# A minibinder against Magnetococcaceae adenosylmethionine decarboxylase proenzyme

The target was the proenzyme of adenosylmethionine decarboxylase, an enzyme of polyamine biosynthesis, from Magnetococcaceae; the sequence used may represent a single domain. The site comprised the edge of a β-sheet, its adjoining face and nearby loops. All structures and effects on binding came from computational prediction, not measurement.

Target sequence: MKIQQLIVDAYRCRGPLDDADLLIHSMTQAADLVGAQRVGEAQLRYVPHGVTAVLFLAESHILISTWPEHALAMVDVLLCNPQMNPYQAWQVMAQLLKPQGEVRFHEHIREIGAMPAQEKPFA

Starting binder, an 86-residue miniprotein: VIKIKFSKTERKNDDSNYKRENFVFTFTLPGGSTLVLNFEGNNDDGSDDDERSFLRLFFLVLEFVEFFLKIFRRRERIREREEERQ

Folding the sequences together gives this model.
Amino acid sequence: MKIQQLIVDAYRCRGPLDDADLLIHSMTQAADLVGAQRVGEAQLRYVPHGVTAVLFLAESHILISTWPEHALAMVDVLLCNPQMNPYQAWQVMAQLLKPQGEVRFHEHIREIGAMPAQEKPFA
Amino acid sequence: VIKIKFSKTERKNDDSNYKRENFVFTFTLPGGSTLVLNFEGNNDDGSDDDERSFLRLFFLVLEFVEFFLKIFRRRERIREREEERQ
């Protein structure tokens, strides 16, 4: 069983990186587009600026961590349904974040099951 | 000192015919930062024991608070190291 995780580092963002409510709203729109059901949220608002927000989805999550002082947004999209496209979720959030610099993508296909090439966990 | 505020809200979703409840916990952290936890849904299973249900929610909230406090402290350490380089 395979799951998808997309990690995004977005540079020179012109969007509202310090507005937790707008960030959560954009994450919710991304979840709606890919068909993921929202179950809850958490947000940390830092002083003087910056946001860490998590949107909890059924068997999934979307996380954003922003650094307004660096114009940086770091996004983590973990989708456990292979029919859901994490790049579509990112594209929704990119409309708010408006990165003007590099956007780095790291894709991970993670397997759920017995640990390969390991006889026993820590014994 | 961490200050805690709790509120309970009920909201009908105009896109559906079901009612949902939101349990919102707001924590004011040292330095003025905030943590907000929003739990959605209804845990009503026909039980009339509201005190026991609230205690289960409160215990769950404490576990989430501990997790997010670790994230908060890590971010604070990063900021401190950046200030020391200035």

In the starting model, the binder's third strand paired with the target strand around Glu41 to Arg45, while its helix lay across the sheet from target Phe56 toward Trp67. Each trial was compared with the parent sequence, meaning the best design up to that point.

## The paired strand and the helix over the sheet

Trial 1 combined N38S and R75K. Binder Asn38 lay against target Glu41 and hydrogen-bonded to it through the backbone, while Arg75 rested on target Tyr46 and Trp67 and bonded to the Thr66 backbone. The variant was predicted to bind worse. Both replacements kept these contacts, and binder Arg79 gained a hydrogen bond to target His49. Binder Arg11 came near target Arg38, a possible repulsion, but the cause remained unclear.

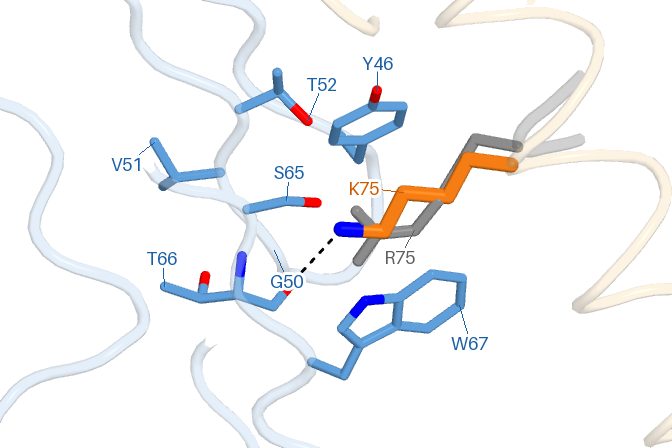
R75K near target Tyr46, Thr66 and Trp67, with the old side chain gray, the new one orange and target residues blue. These views use one predicted model apiece and draw its polar contacts as dashes; the text counts only contacts that most of the models share.

Trial 2 introduced I71L at a helix position that contacted target Leu44. This binder was expected to bind more avidly than the parent sequence, and the mutation was carried forward. Leu71 only grazed target Leu44, Tyr46 and Thr52. Binder Arg79 gained a hydrogen bond to target His49, while Val36 and Phe72 lost packing against target Gln43 and Leu44, respectively. Moving the side-chain branch away from the backbone may have let the helix settle better, although the contacts offered no clear explanation.

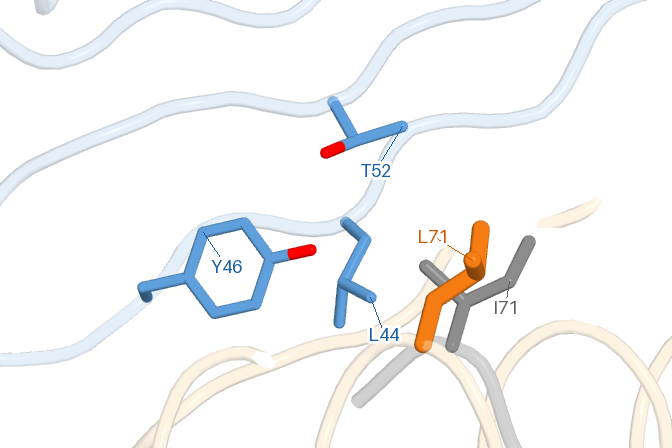
I71L with target Leu44, Tyr46 and Thr52.

Trial 3 paired L29K, in the second strand, with F72G in the helix. Binder Leu29 had brushed target Leu44, and Phe72 had rested on target Tyr46. The mutations greatly weakened predicted affinity, and the complex could not be modelled reliably. A charge beside a nonpolar patch, the loss of a ring or a glycine-destabilized helix could each have contributed.

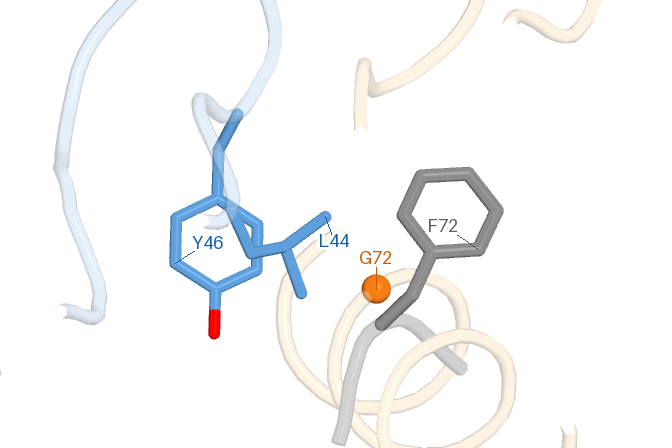
F72G with target Leu44 and Tyr46.

Trial 4 tested V36F and E82L. Binder Val36 paired with the backbone of target Gln43; Glu82 hydrogen-bonded to target His70 but sat near the like-charged Glu69. The model indicated poorer binding. Phe36 added side-chain contact with Gln43, whereas Leu82 scarcely reached His70. Binder Arg75 lost a hydrogen bond to target Ser65, and Arg79 let go of His49. These polar losses may have outweighed the added packing.

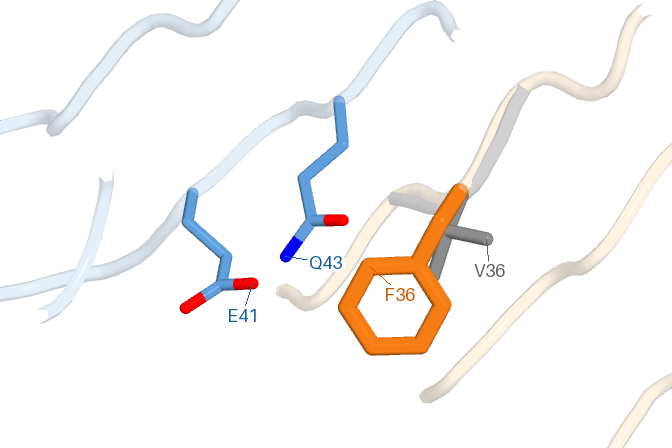
V36F with target Glu41 and Gln43.

## The strand edge and the polar end of the helix

Trial 5 made G41K at a binder strand position with no persistent target contact. The variant was expected to bind about as avidly as the parent sequence, which was retained. Lys41 also made no lasting contact, consistent with a position outside the interface. Neighboring Glu40 lost its packing against target Val39 at no evident cost.

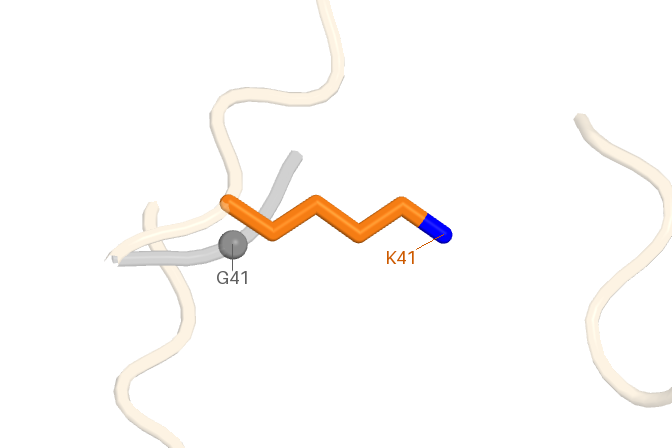
G41K, with no target residue near enough to be drawn.

Trial 6 combined L37F and R75A. Binder Leu37 covered target Ala42, and Arg75 engaged target Tyr46, Trp67, Ser65 and Thr66. Computed affinity fell sharply. Phe37 still covered Ala42, but Ala75 retained only Tyr46. Binder Arg79 now lay against Trp67 and lost its hydrogen bonds to target Val47 and His49. New contacts from binder Phe39 to target Gly40 and Phe56 did not compensate. The depleted polar network was a plausible cause, though not separable from L37F.

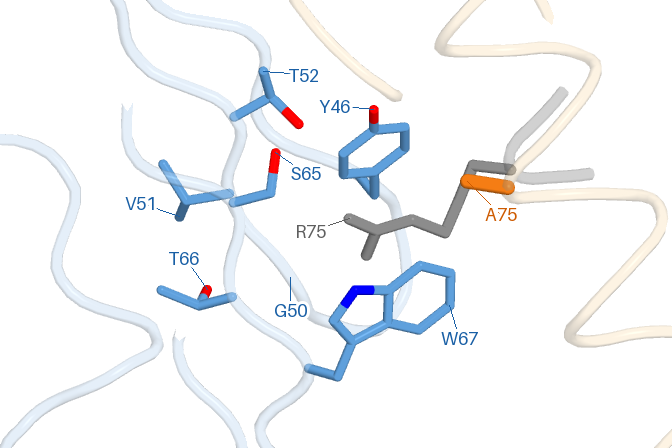
R75A with target Tyr46, Ser65, Thr66 and Trp67.

Trial 7 introduced F72Y and E82R, replacing the binder's ring against target Tyr46 and its hydrogen-bond partner for target His70. The variant was predicted to bind far worse. Tyr72 kept the Tyr46 contact, and Arg82 leaned on His70 without bonding to it. Despite removing the like-charge pairing with target Glu69, the variant may have paid for that lost bond or for a poorly accommodated hydroxyl. The modest contact changes did not explain so large a decline.

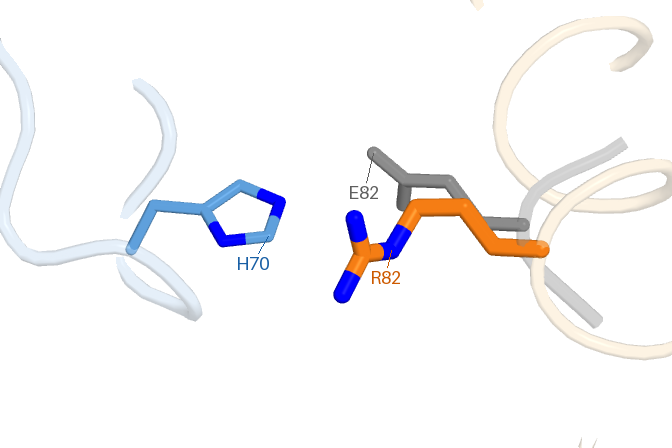
E82R with target His70.

Trial 8 paired L37V with R75N, shortening the binder side chains over target Ala42 and against target Tyr46, Trp67, Ser65 and Thr66. This binder was expected to bind much less avidly than the parent sequence. No dependable arrangement of the complex emerged. Asparagine probably lacked the reach of arginine, and valine may have left a gap over Ala42.

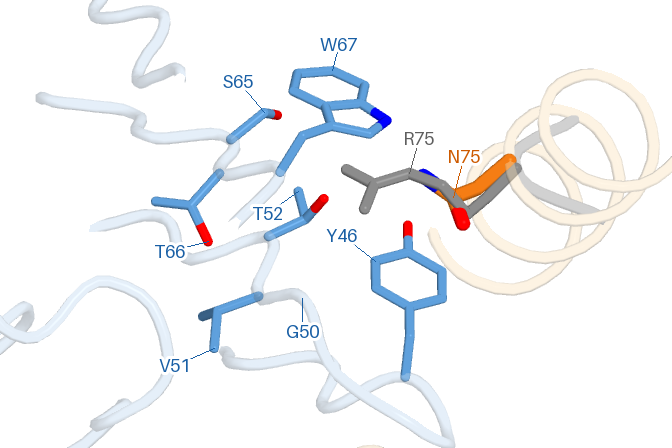
R75N with target Tyr46, Ser65, Thr66 and Trp67.

Trial 9 changed only the binder leucine over target Ala42, through L37H. The mutation weakened predicted affinity. His37 kept the Ala42 contact and binder Val36 regained target Gln43, but Glu40 lost both its backbone hydrogen bond and its packing with target Val39. A polar ring probably fitted this nonpolar spot less well than leucine, loosening the end of the strand pairing.

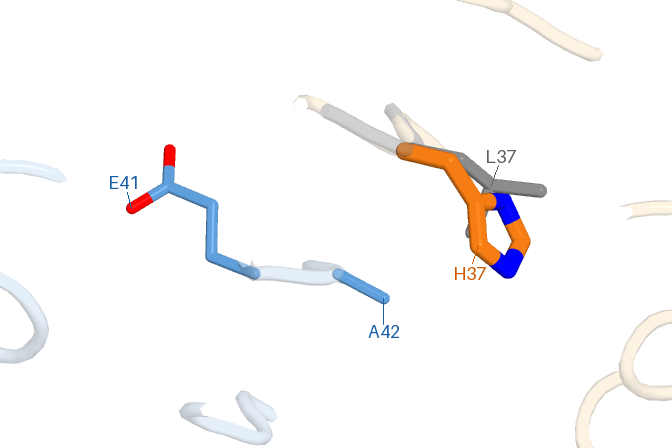
L37H with target Glu41 and Ala42.

Trial 10 tested N38K, where the binder's asparagine met target Glu41 through both backbone bonding and packing. Modelled binding was about the same, and the parent sequence was kept. Lys38 preserved those contacts and added a salt bridge to Glu41, while binder Glu40 and Phe68 lost packing against target Val39 and Leu44, respectively. The salt bridge may have been offset, or worth little because water competes for exposed charges.

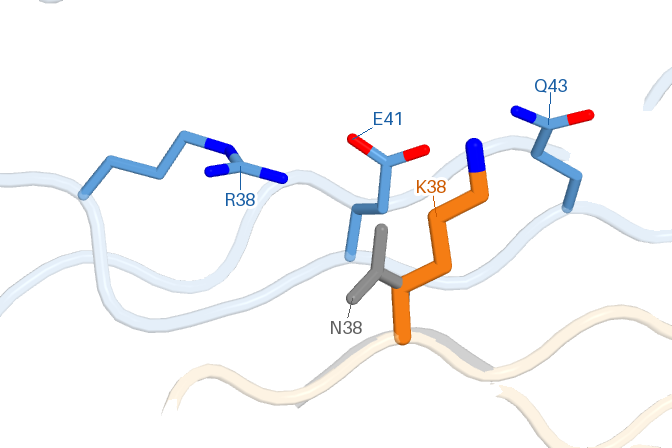
N38K with target Arg38, Glu41 and Gln43.

## The sheet face and the ends of the helix

Trial 11 combined L35M and E82Q. Binder Leu35 sat against target Leu44, and Glu82 bonded to target His70 near Glu69. The variant was expected to bind less avidly than the parent sequence. Gln82 kept the hydrogen bond without the like charge, but Met35 only skimmed target Gln43 and Leu44. Binder Val36 and Phe39 gained contacts with target Gln43 and Phe56, respectively. Looser packing at position 35 was a likely contributor, although neither mutation was tested alone.

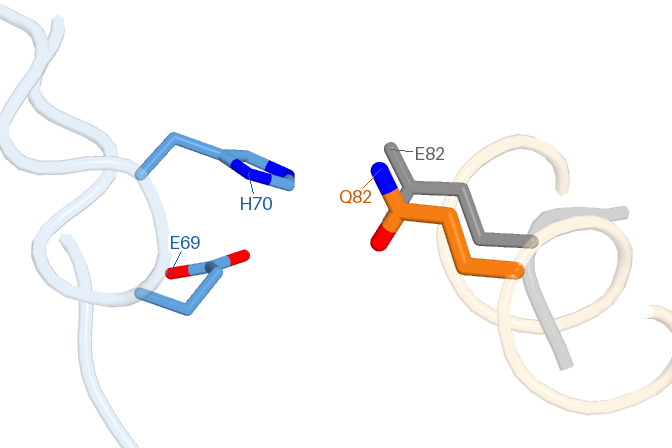
E82Q with target Glu69 and His70.

Trial 12 introduced L60F and F64V, one helical turn apart. Binder Leu60 had no stable target contact, whereas Phe64 lay against target Phe56. The pair improved predicted affinity, and both mutations joined I71L in the parent sequence. Phe60 and Val64 each contacted Phe56. Binder Phe39 also reached target Gly40 and Phe56, and Phe68 reached target Thr52, although Glu40 lost its packing on target Val39. Relocating the large ring may have allowed a snugger hydrophobic cluster around Phe56; the credit belonged to the pair.

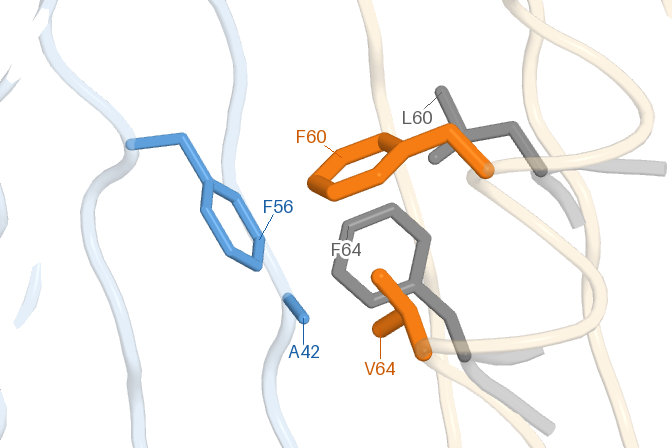
F64V and L60F with target Ala42 and Phe56.

Trial 13 made R85F near the binder's C-terminus, where arginine had no lasting contact with the target. Predicted binding was essentially unchanged, and the mutation was not adopted. Phe85 likewise found no partner, suggesting that this position lay beyond the interface.

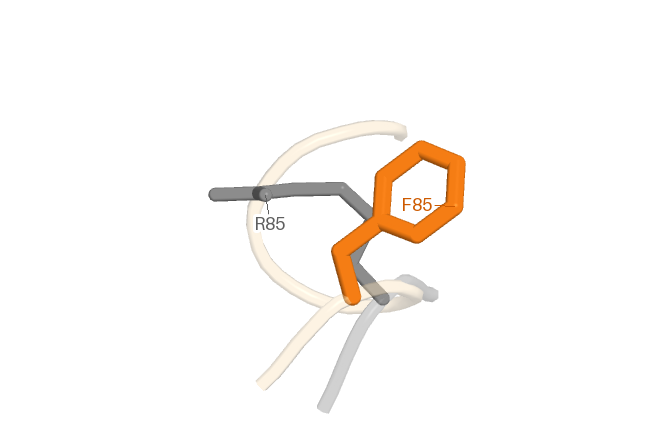
R85F, with no target residue within drawing range.

## The strands and the helix face

Trial 14 paired V36T with R75Q. Binder Val36 bonded to the backbone of target Gln43, while Arg75 lay on target Tyr46 and Trp67 and bonded to Ser65 and Thr66. The variant was expected to bind far less avidly than the parent sequence. Thr36 maintained the strand pairing. Gln75 kept both aromatic contacts but neither hydrogen bond, and binder Arg79 lost its bonds to target Val47 and His49. Packing alone therefore seemed insufficient here, although V36T could also have contributed.

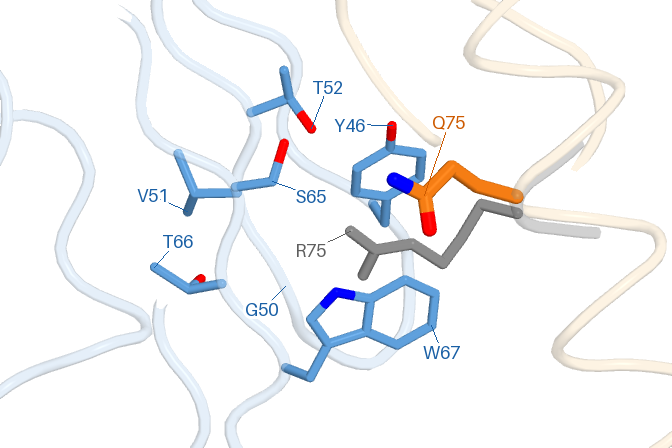
R75Q with target Tyr46, Ser65, Thr66 and Trp67.

Trial 15 tested L35Y, replacing the binder leucine against target Leu44. The mutation severely reduced computed affinity, and the binder could not be placed with confidence. Tyrosine was probably too bulky or too polar for this space. Together with the light contact made by methionine, the result suggested a preference for leucine's compact, branched shape.

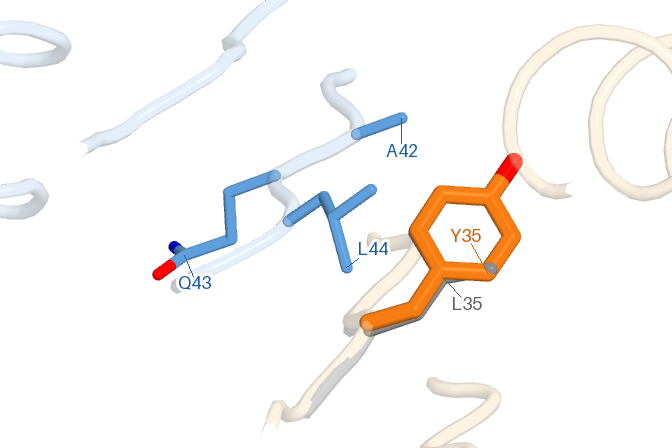
L35Y with target Ala42, Gln43 and Leu44.

Trial 16 combined L29A and F39H. Binder Leu29 lightly contacted target Leu44, and Phe39 covered target Gly40 and Phe56. The variant was predicted to bind much worse. Ala29 fell out of steady contact, and His39 only brushed target Val39 and Gly40, leaving Phe56. Binder Val36 regained target Gln43. Both mutations removed hydrophobic surface, which may have loosened the interface or the binder's own core.

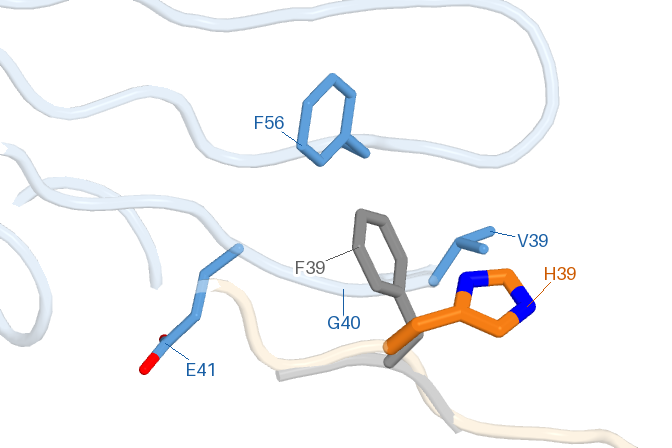
F39H with target Val39, Gly40 and Phe56.

Trial 17 introduced F68Y and F72D. Binder Phe68 spanned target Ala42, Leu44, Thr52 and Val54, while Phe72 now only grazed Leu44 and Tyr46. This binder was expected to bind far less avidly than the parent sequence. Tyr68 lost Thr52 and Val54, Asp72 remained in marginal contact, and binder Val64 lost target Phe56, although Val36 regained target Gln43. Placing a hydroxyl and a carboxylate against this largely nonpolar face probably unsettled the helix.

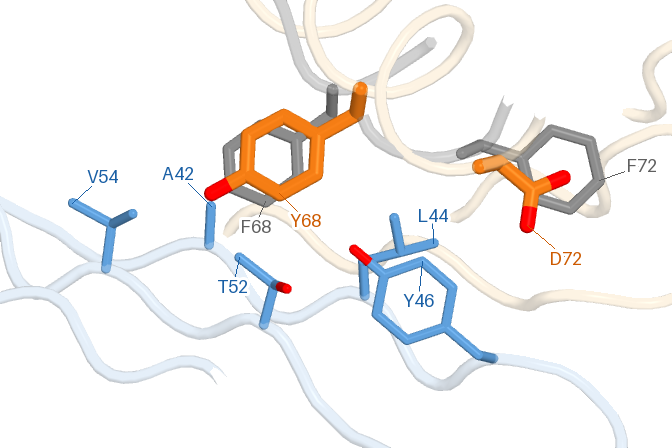
F68Y and F72D with target Ala42, Leu44, Tyr46, Thr52 and Val54.

Trial 18 paired L29F with E40I. Binder Leu29 just reached target Leu44; Glu40 formed a salt bridge with target Arg38 and a backbone hydrogen bond with target Val39. The mutations left predicted affinity about as it was and were not retained. Phe29 made fuller contact with Leu44, while Ile40 kept the backbone bond without the salt bridge. The effects may have cancelled, or both may have been small.

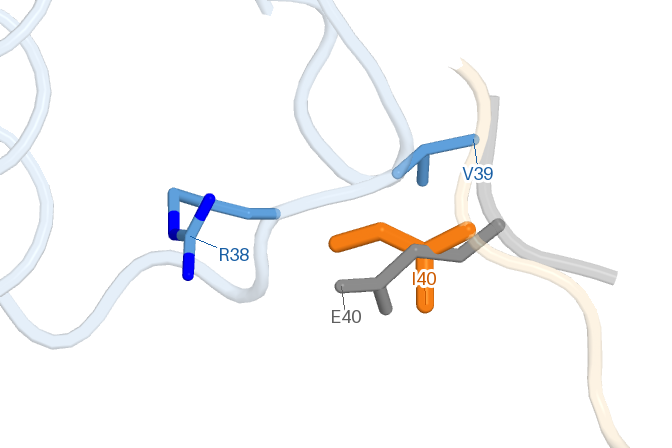
E40I with target Arg38 and Val39.

## The complex and the preferences of the site

The best design overall came from trial 12 and carried L60F, F64V and I71L. Its interface was modelled with confidence, and it was predicted to bind better than the starting binder.

Final sequence: VIKIKFSKTERKNDDSNYKRENFVFTFTLPGGSTLVLNFEGNNDDGSDDDERSFLRLFFFVLEVVEFFLKLFRRRERIREREEERQ

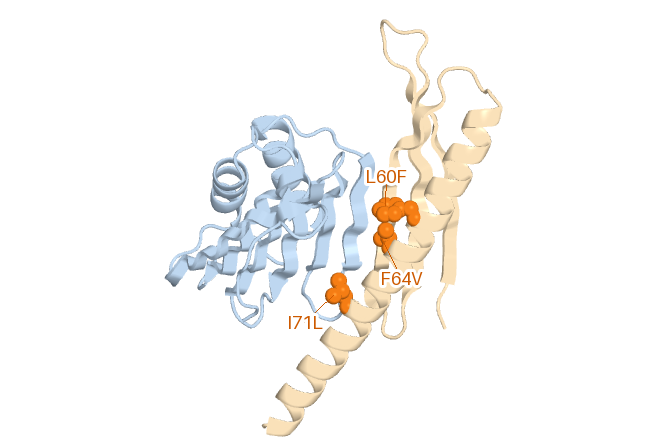
The whole final complex, with the target pale blue, the binder pale orange and side chains that differ from the start shown as orange spheres.

The predictions favored a binder strand paired along target Val39 to Arg45, with Leu35 against target Leu44 and Leu37 over target Ala42. Tyrosine at 35 and histidine at 37 were each unfavorable alone. Over the sheet, the models favored hydrophobic side chains: binder Phe39, Phe60 and Val64 around target Phe56, Phe68 across target Ala42 to Val54, and Leu71 and Phe72 near target Leu44 and Tyr46. Variants that put polar groups at binder positions 29, 39, 68 or 72 fared poorly, though always with a second mutation.

Toward the target's loops, the predictions favored long side chains able to hydrogen-bond: binder Arg75 reaching target Ser65 and Thr66 beside Tyr46 and Trp67, Arg79 engaging Val47, His49 and Glu69, and Glu82 meeting His70. Every variant replacing Arg75 or Glu82 was predicted to bind worse, again only in paired mutations. Lysine at binder position 38 or 41 and phenylalanine at 85 brought no predicted gain. Overall, the models favored well-fitted nonpolar packing with these hydrogen bonds intact, and disfavored polar groups on the sheet face and shortened side chains at the loops.